# Mutation review of an antibody Fv against a Chloroflexota AsnC/Lrp protein

The target is a transcription regulator AsnC/Lrp ligand binding domain-containing protein from Chloroflexota.

Target sequence: MKAHVLVKTQKMETANVVEVMRRVKGVVVADLTFGSYDAIAIVEAEDLNAPGRAIIREIRTLSGILDTITCLAVGATTPAGSR

Starting Fv, with each chain numbered sequentially: VH: EVKLHQSGAELVNPGASVKISCKAPGYDSTIILIEWVKQRPGHGLEWIGEIDTDFDELNYNEKFKDKATFTADTSSNTAYMQLSSLTSDDSAVYYCAKNYALYWGQGTTVTVSS VL: DIELTQSPSSMYASLGERVTITCKASQDISSKLNWFQQKPGKSPKTLIYHAKKLLDGVPSRFSGSGSGQDYSLIISSLEFEDMGIYYCLQFHEFPMTFGGGTKLELK

Predicted structure:
Amino acid sequence: MKAHVLVKTQKMETANVVEVMRRVKGVVVADLTFGSYDAIAIVEAEDLNAPGRAIIREIRTLSGILDTITCLAVGATTPAGSR
Amino acid sequence: EVKLHQSGAELVNPGASVKISCKAPGYDSTIILIEWVKQRPGHGLEWIGEIDTDFDELNYNEKFKDKATFTADTSSNTAYMQLSSLTSDDSAVYYCAKNYALYWGQGTTVTVSS
Amino acid sequence: DIELTQSPSSMYASLGERVTITCKASQDISSKLNWFQQKPGKSPKTLIYHAKKLLDGVPSRFSGSGSGQDYSLIISSLEFEDMGIYYCLQFHEFPMTFGGGTKLELK
Repeated sequence: MKAHVLVKTQKMETANVVEVMRRVKGVVVADLTFGSYDAIAIVEAEDLNAPGRAIIREIRTLSGILDTITCLAVGATTPAGSR
Repeated sequence: EVKLHQSGAELVNPGASVKISCKAPGYDSTIILIEWVKQRPGHGLEWIGEIDTDFDELNYNEKFKDKATFTADTSSNTAYMQLSSLTSDDSAVYYCAKNYALYWGQGTTVTVSS
Repeated sequence: DIELTQSPSSMYASLGERVTITCKASQDISSKLNWFQQKPGKSPKTLIYHAKKLLDGVPSRFSGSGSGQDYSLIISSLEFEDMGIYYCLQFHEFPMTFGGGTKLELK
């Protein structure tokens, strides 16, 4: 299961936050964004209750993060075969 | 920067309830994770608990689970803590804080009259 | 609950001195520790987050060090405005807990 975590960062911290998020176990993508939020992380977990929330809470404790909003992927499924 | 604004001082009778507000206005704020902290002279600082509006979770310190109730109004970006069955031990300064106490409100003094 | 033990509980120091305040956790907290200052009658102000990161707007004379169970707040050259009470807090696990504070007074 996948969740999209939208991230607001402290001034001048976005690149460092993205690099650190990429190293969090369960984060499969992290990128800079432009708009209302500064970065995005894609979190993959077996389910989005206990294991998924643990990953997202770890993201929230990273230095440079001001705020996060979690968006669940609607209709998303594991792609056919390994990807 | 992040600014947390709390409601004003309260003078209340024993046995009553009080509701403290914590507003997180500004260009980068939504109410996602707000912690509540009690401070009394001689008792240090105590974490009361947190409200997480992203996961719709409430986490209370066991010590306060029968004393405090957390709510939030996301449309007004305001978190609330209600303290019930007030006694003199509840007289304290109460703070809201955000992002694991990275940012702090100005505090709300609650005085329970004798 | 994770206990945080601050040392010293109070101290006197002169302007320009280097000040070191310690915080020892009862278990490894993985650098999930903040330092904040509180002046009399004022709200807390965070100085250092994640053990070592300086919050924006905090003077560079403040720094943090440590890992595991042992953490320190350092003021490289004490200024008059630095008087107050300093606290550590941990956010590694719930309940979040606080050190007992270190009162810093001018000698």

All structures and binding effects here are computed predictions that would need confirming by experiment.

## Round 1: heavy I32V/E57D

Heavy Ile32 in CDR-H1 rests against target Asp67 and Ile69, while heavy Glu57 in CDR-H2 forms salt bridges with target Arg53 and Arg57. With both shortened, predicted affinity improves over the starting design, and I32V/E57D becomes the baseline.

Heavy Val32 keeps the Ile69 contact, heavy Asp57 keeps the salt bridges, and heavy Asn99 gains a hydrogen bond to target Asp67. Trimming a hydrophobic neighbor may free that carboxylate for a polar partner, though neither mutation is tested alone.

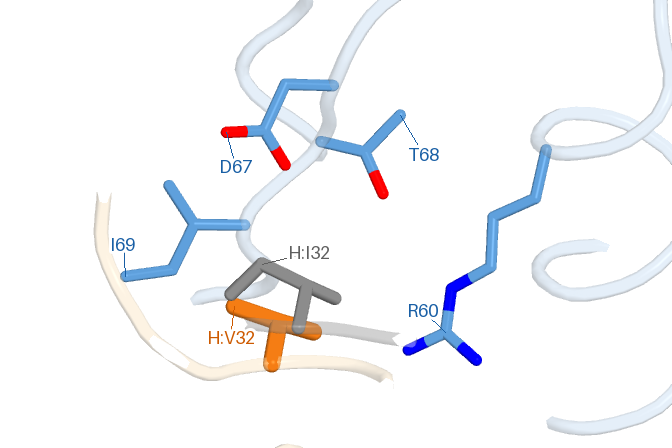
Heavy I32V beside target Arg60, Asp67, Thr68 and Ile69, with the old side chain gray, the new one orange and target residues blue. Only one of the repeated predictions is pictured each time, with dashes for its possible hydrogen bonds; a bond that most other predictions lack is treated as absent in the text.

## Round 2: heavy D28E/L102G

Heavy Asp28 in CDR-H1 hydrogen-bonds through its backbone to target Lys8, and heavy Leu102 in CDR-H3 lies against target Leu66. Relative to the baseline, D28E/L102G makes the Fv a poorer predicted binder and is dropped.

Heavy Glu28 preserves the backbone bond, but Gly102 has no lasting contact, and heavy Asn99 lets go of target Asp67. Lost hydrophobic packing and a more flexible loop are the likely costs.

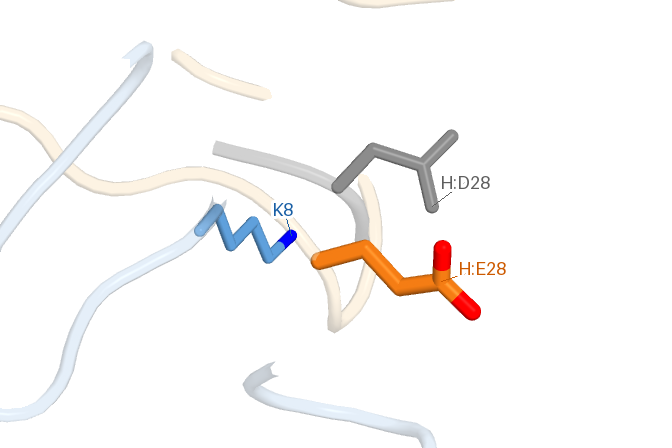
Heavy D28E beside target Lys8.

## Round 3: heavy D52Y and light L55F

Heavy Asp52 in CDR-H2 pairs with target Arg57 and Arg60, while light Leu55 in CDR-L2 grazes target Gln10 and Leu66. The mutations are predicted to be unfavorable for binding, so the baseline stands.

Heavy Tyr52 leans on target Arg60 without balancing its charge, and heavy Asp57 loses its bridge to target Arg57. Light Phe55 only brushes target Leu66. Removing an acid from this basic patch probably explains the decline.

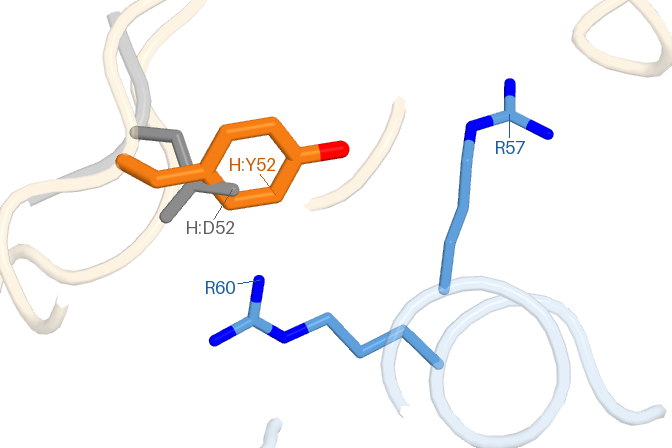
Heavy D52Y beside target Arg57 and Arg60.

## Round 4: heavy N59Y/Y100I and light Y49V/F94W

Heavy Asn59 in CDR-H2 and light Phe94 in CDR-L3 skim target Arg57. Heavy Tyr100 in CDR-H3 covers target Arg60 and Thr61, and light framework Tyr49 hydrogen-bonds to target Gln10 while lying across Gly64 and Leu66. With these mutations, the complex is expected to be far less stable, and none is kept.

The variant cannot be placed reliably on the target, so its contacts are unknown. Losing the well-seated tyrosines is a plausible cause, as is the added bulk near target Arg57.

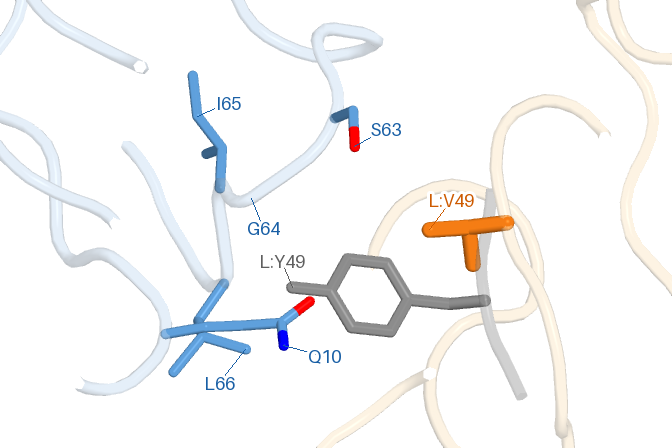
Light Y49V beside target Gln10 and Ser63 through Leu66.

## Round 5: light H50Y

Light His50 in CDR-L2 hydrogen-bonds to the backbone of target Thr61 and touches Ser63. In predicted binding, the H50Y variant is impaired, and histidine stays.

Light Tyr50 still meets target Ser63 but loses the hydrogen bond, which new packing of light Phe94 against target Arg57 does not offset. The longer tyrosine probably cannot put its polar group where the imidazole nitrogen sits.

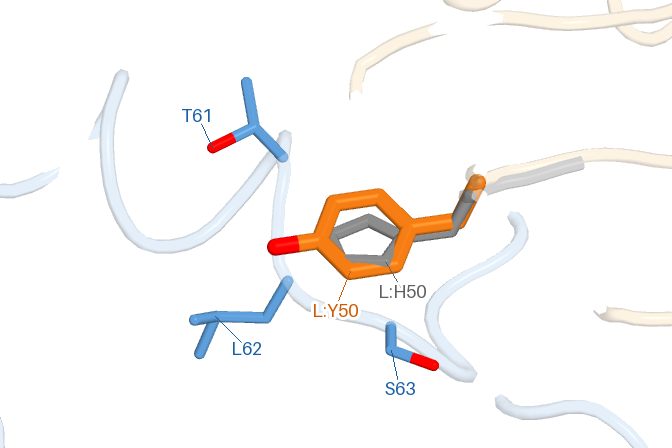
Light H50Y beside target Thr61, Leu62 and Ser63.

## Round 6: light F91Y

Light Phe91 in CDR-L3 sits against target Thr61. The modeled change adds a hydroxyl and appears to enhance binding, so F91Y joins the baseline.

Light Tyr91 keeps the same contact. Elsewhere, heavy Thr30 reaches target Ile69 and light Lys32 pairs with target Glu58, while heavy Asp57 releases target Arg57. The site may suit a more polar side chain, but the hydroxyl makes no bond to the target that would explain the gain.

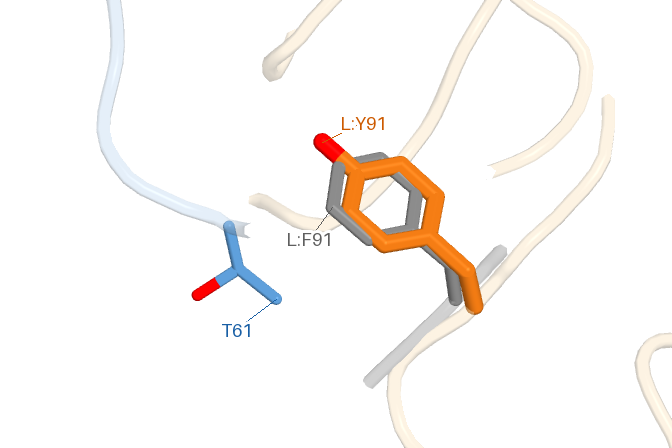
Light F91Y beside target Thr61.

## Round 7: heavy D28Y/F55N

Heavy Asp28 bonds through its backbone to target Lys8, and heavy Phe55 in CDR-H2 lies over Arg53 and Ile56 on a target helix. Computed affinity falls against the baseline, and the pair is set aside.

Heavy Tyr28 contacts target Ser36 instead, and heavy Asn55 keeps Arg53 but loses Ile56. Heavy Glu50 and Asp52 also part from target Arg57. A small amide probably covers the helix's hydrophobic surface less well than a ring, though D28Y may contribute.

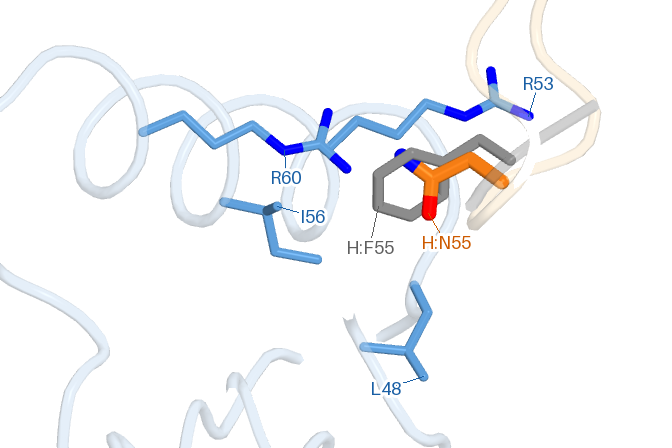
Heavy F55N beside target Leu48, Arg53, Ile56 and Arg60.

## Round 8: heavy T30R

Heavy Thr30 in CDR-H1 touches target Ile69. Relative to the baseline, T30R gives a roughly equivalent predicted binder and is not adopted in this round.

Heavy Arg30 also rests on Ile69, now joined by heavy Asp54. The arginine's aliphatic stem seems to replace threonine's packing, while its charge finds no partner.

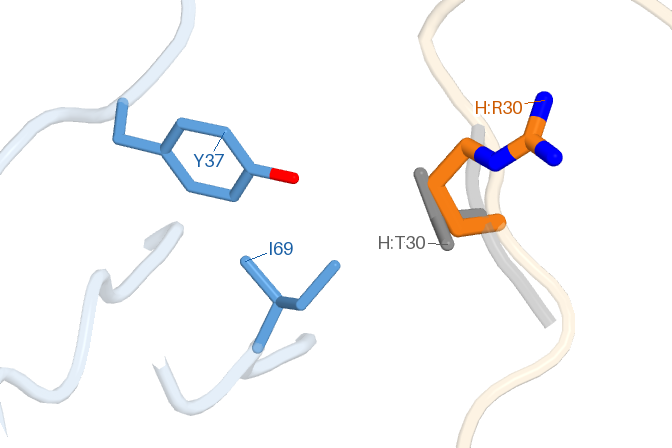
Heavy T30R beside target Tyr37 and Ile69.

## Round 9: heavy D52Y/D57K

Heavy Asp52 forms salt bridges with target Arg57 and Arg60, as heavy Asp57 does with target Arg53. D52Y/D57K is predicted to be strongly unfavorable for binding and is discarded.

No dependable structure of the complex emerges. Removing both acids and pointing a lysine at the arginines probably turns attraction into repulsion, consistent with the milder loss in round 3, where heavy Asp57 remains.

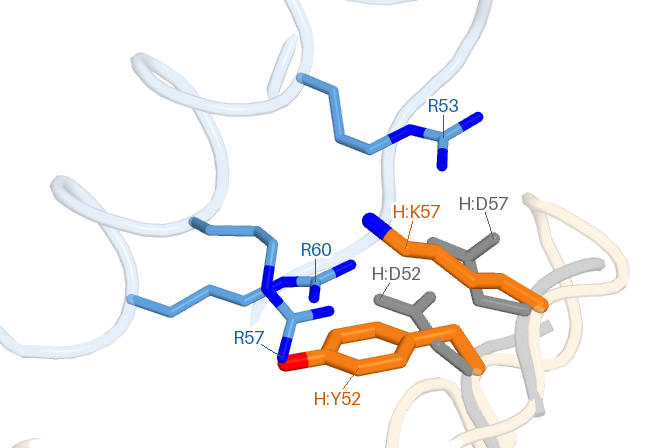
Heavy D52Y/D57K laid onto the earlier design's pose, beside target Arg53, Arg57 and Arg60.

## Round 10: light Y91N

Light Tyr91 rests against target Thr61. With Y91N, the complex is expected to be about as stable as before, and the baseline keeps tyrosine.

Light Asn91 hardly reaches Thr61, while light Tyr49 trades packing against target Leu66 for a bond to the target Ile65 backbone. Since asparagine matches tyrosine and tyrosine beats phenylalanine, polarity may matter more here than the ring.

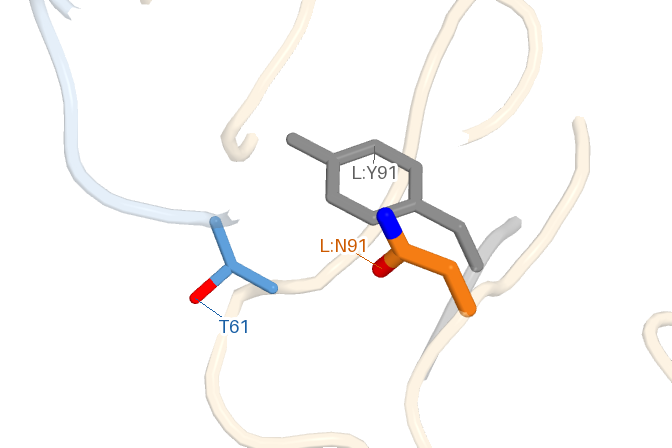
Light Y91N beside target Thr61.

## Round 11: heavy V32P/D54E

Heavy Val32 touches target Ile69, while heavy Asp54 in CDR-H2 pairs with target Arg60 and hydrogen-bonds to the side chain and backbone of Thr70. Predicted binding of the variant is impaired, leaving the baseline unchanged.

Heavy Glu54 reproduces the aspartate's contacts, but heavy Pro32 and Thr30 both lose target Ile69, and light His50 loses its bond to target Thr61. Proline may distort CDR-H1, although a cost from the longer acid cannot be excluded.

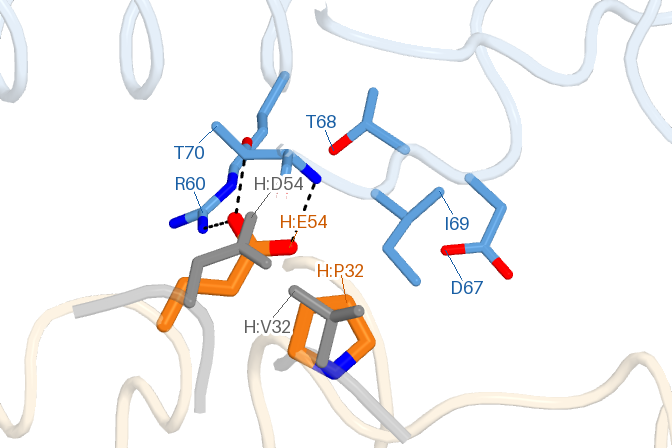
Heavy V32P/D54E beside target Arg60 and Asp67 through Thr70.

## Round 12: heavy L102W and light L55F

Heavy Leu102 lies against target Leu66, and light Leu55 makes marginal contact with target Gln10 and Leu66. Modeled together, the larger side chains appear to impair binding severely, and both leucines stay.

Heavy Trp102 reaches target Ile65 as well as Leu66, yet light Phe55 holds no persistent contact. Heavy Asn99 separates from target Asp67, and heavy Thr30 from target Ile69. The rings may crowd this region and displace neighboring loops.

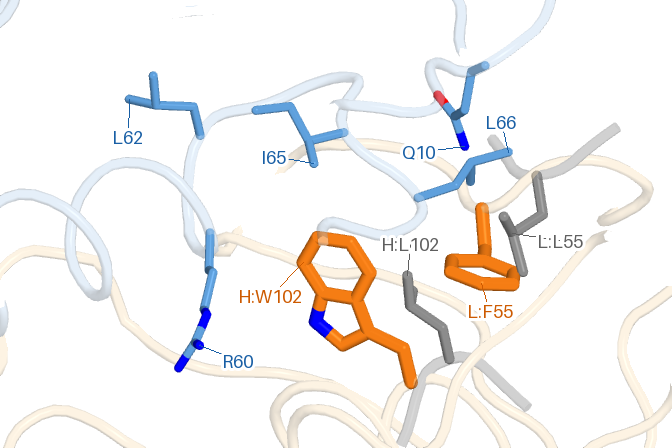
Heavy L102W and light L55F beside target Gln10, Arg60, Leu62, Ile65 and Leu66.

## Round 13: heavy Y103Q and light D56K

Heavy Tyr103 in CDR-H3 grazes target Leu66, and light Asp56 in CDR-L2 sits against target Gln10 and hydrogen-bonds to it. Predicted affinity diminishes versus the baseline, so neither mutation is retained.

Heavy Gln103 makes no stable contact, light Lys56 bonds to Gln10 only through its backbone, and light Tyr49 loses Gln10 altogether. A looser hold on this target loop is the likely reason.

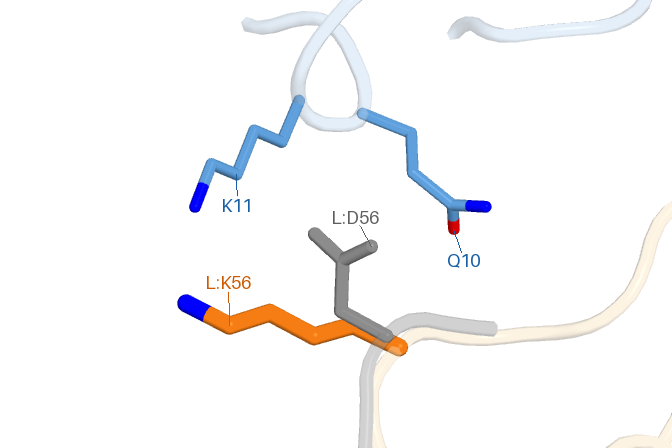
Light D56K beside target Gln10 and Lys11.

## Round 14: light F94Y

Light Phe94 only skims target Arg57. Compared with the baseline, F94Y makes an essentially equivalent predicted binder and is not carried forward.

Light Tyr94 hydrogen-bonds to target Arg57, but the salt bridges from heavy Glu50 to that arginine and from light Lys32 to target Glu58 disappear. The gain and losses may cancel.

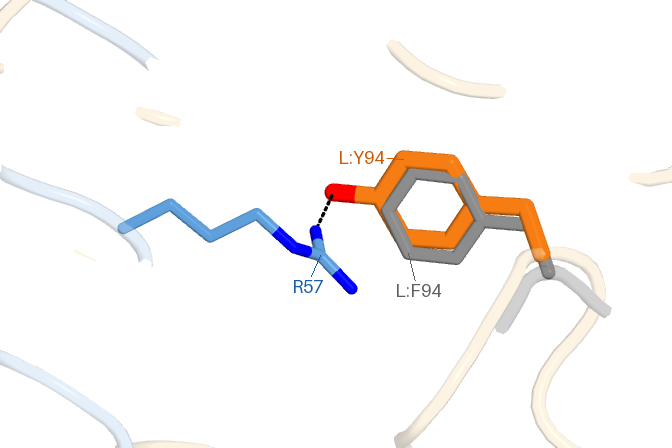
Light F94Y beside target Arg57.

## Round 15: heavy T30R and light K32L/L54V/F94L

Heavy Thr30 touches target Ile69, and light Lys32 in CDR-L1 pairs with target Glu58 and contacts Thr61. Light Leu54 in CDR-L2 bonds through its backbone to target Gln10, and light Phe94 brushes target Arg57. The combination is predicted to be favorable for binding and becomes the baseline.

Heavy Arg30 and light Val54 preserve the earlier contacts, light Leu32 keeps only Thr61, and light Leu94 has no settled partner. Target Arg57 exchanges its salt bridges with heavy Glu50 and Asp52 for hydrogen bonds to the backbones of light Tyr91 and His92. The smaller light-chain residues may let it settle against CDR-L3. T30R is neutral alone, which points toward the light mutations without singling one out.

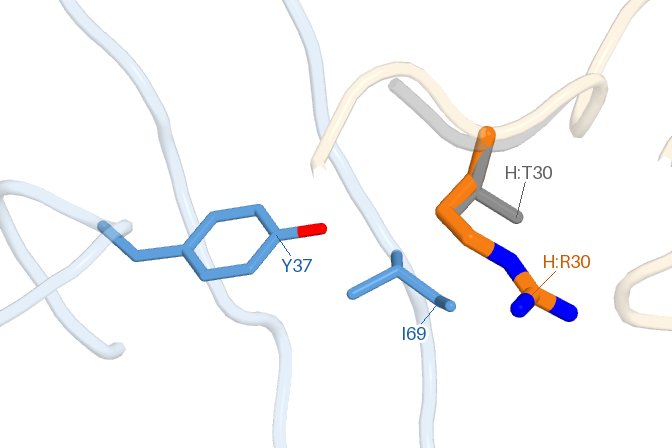
Heavy T30R beside target Tyr37 and Ile69.

## The resulting design

The best design carries heavy T30R/I32V/E57D and light K32L/L54V/F91Y/F94L. Its predicted binding is far better than that of the starting Fv, and its interface is modeled with confidence.

Final Fv: VH: EVKLHQSGAELVNPGASVKISCKAPGYDSRIVLIEWVKQRPGHGLEWIGEIDTDFDDLNYNEKFKDKATFTADTSSNTAYMQLSSLTSDDSAVYYCAKNYALYWGQGTTVTVSS VL: DIELTQSPSSMYASLGERVTITCKASQDISSLLNWFQQKPGKSPKTLIYHAKKVLDGVPSRFSGSGSGQDYSLIISSLEFEDMGIYYCLQYHELPMTFGGGTKLELK

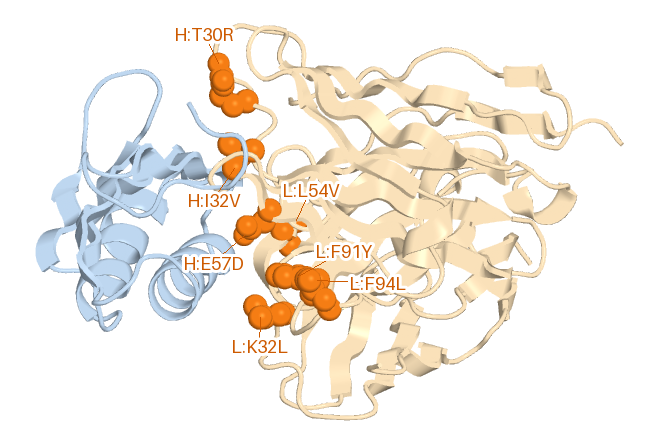
The final complex, with the target pale blue, the binder pale orange and side chains that differ from the start as orange spheres.

## What the predictions favor

The predictions favor an acidic CDR-H2 facing the target's basic helix: heavy Asp52 and Asp54 at target Arg60, and heavy Asp57 at target Arg53. Heavy Asp54 also holds target Thr70. Aromatic rings accompany these charges, with heavy Phe55 over target Ile56 and heavy Tyr100 over target Arg60 and Thr61. Target Arg57 can be served by the CDR-L3 backbone.

Along the target strand, they favor modest aliphatic side chains, with heavy Val32 at target Ile69 and heavy Leu102 at target Leu66. Heavy Lys98 pairs with target Asp67, and heavy Asn99 bonds to the strand's backbone. On the light chain they favor hydrogen-bonding groups: Tyr49 and Asp56 for target Gln10, and His50 for the target Thr61 backbone. Light position 91 appears to prefer a polar residue, while heavy 30 and light 94 tolerate some variety.

The changes to avoid, mostly inferred from combined mutations, are removing or reversing the interface acids, replacing the rings at heavy 55, heavy 100 or light 49, and introducing proline at heavy 32, glycine or tryptophan at heavy 102, tyrosine at light 50 or phenylalanine at light 55.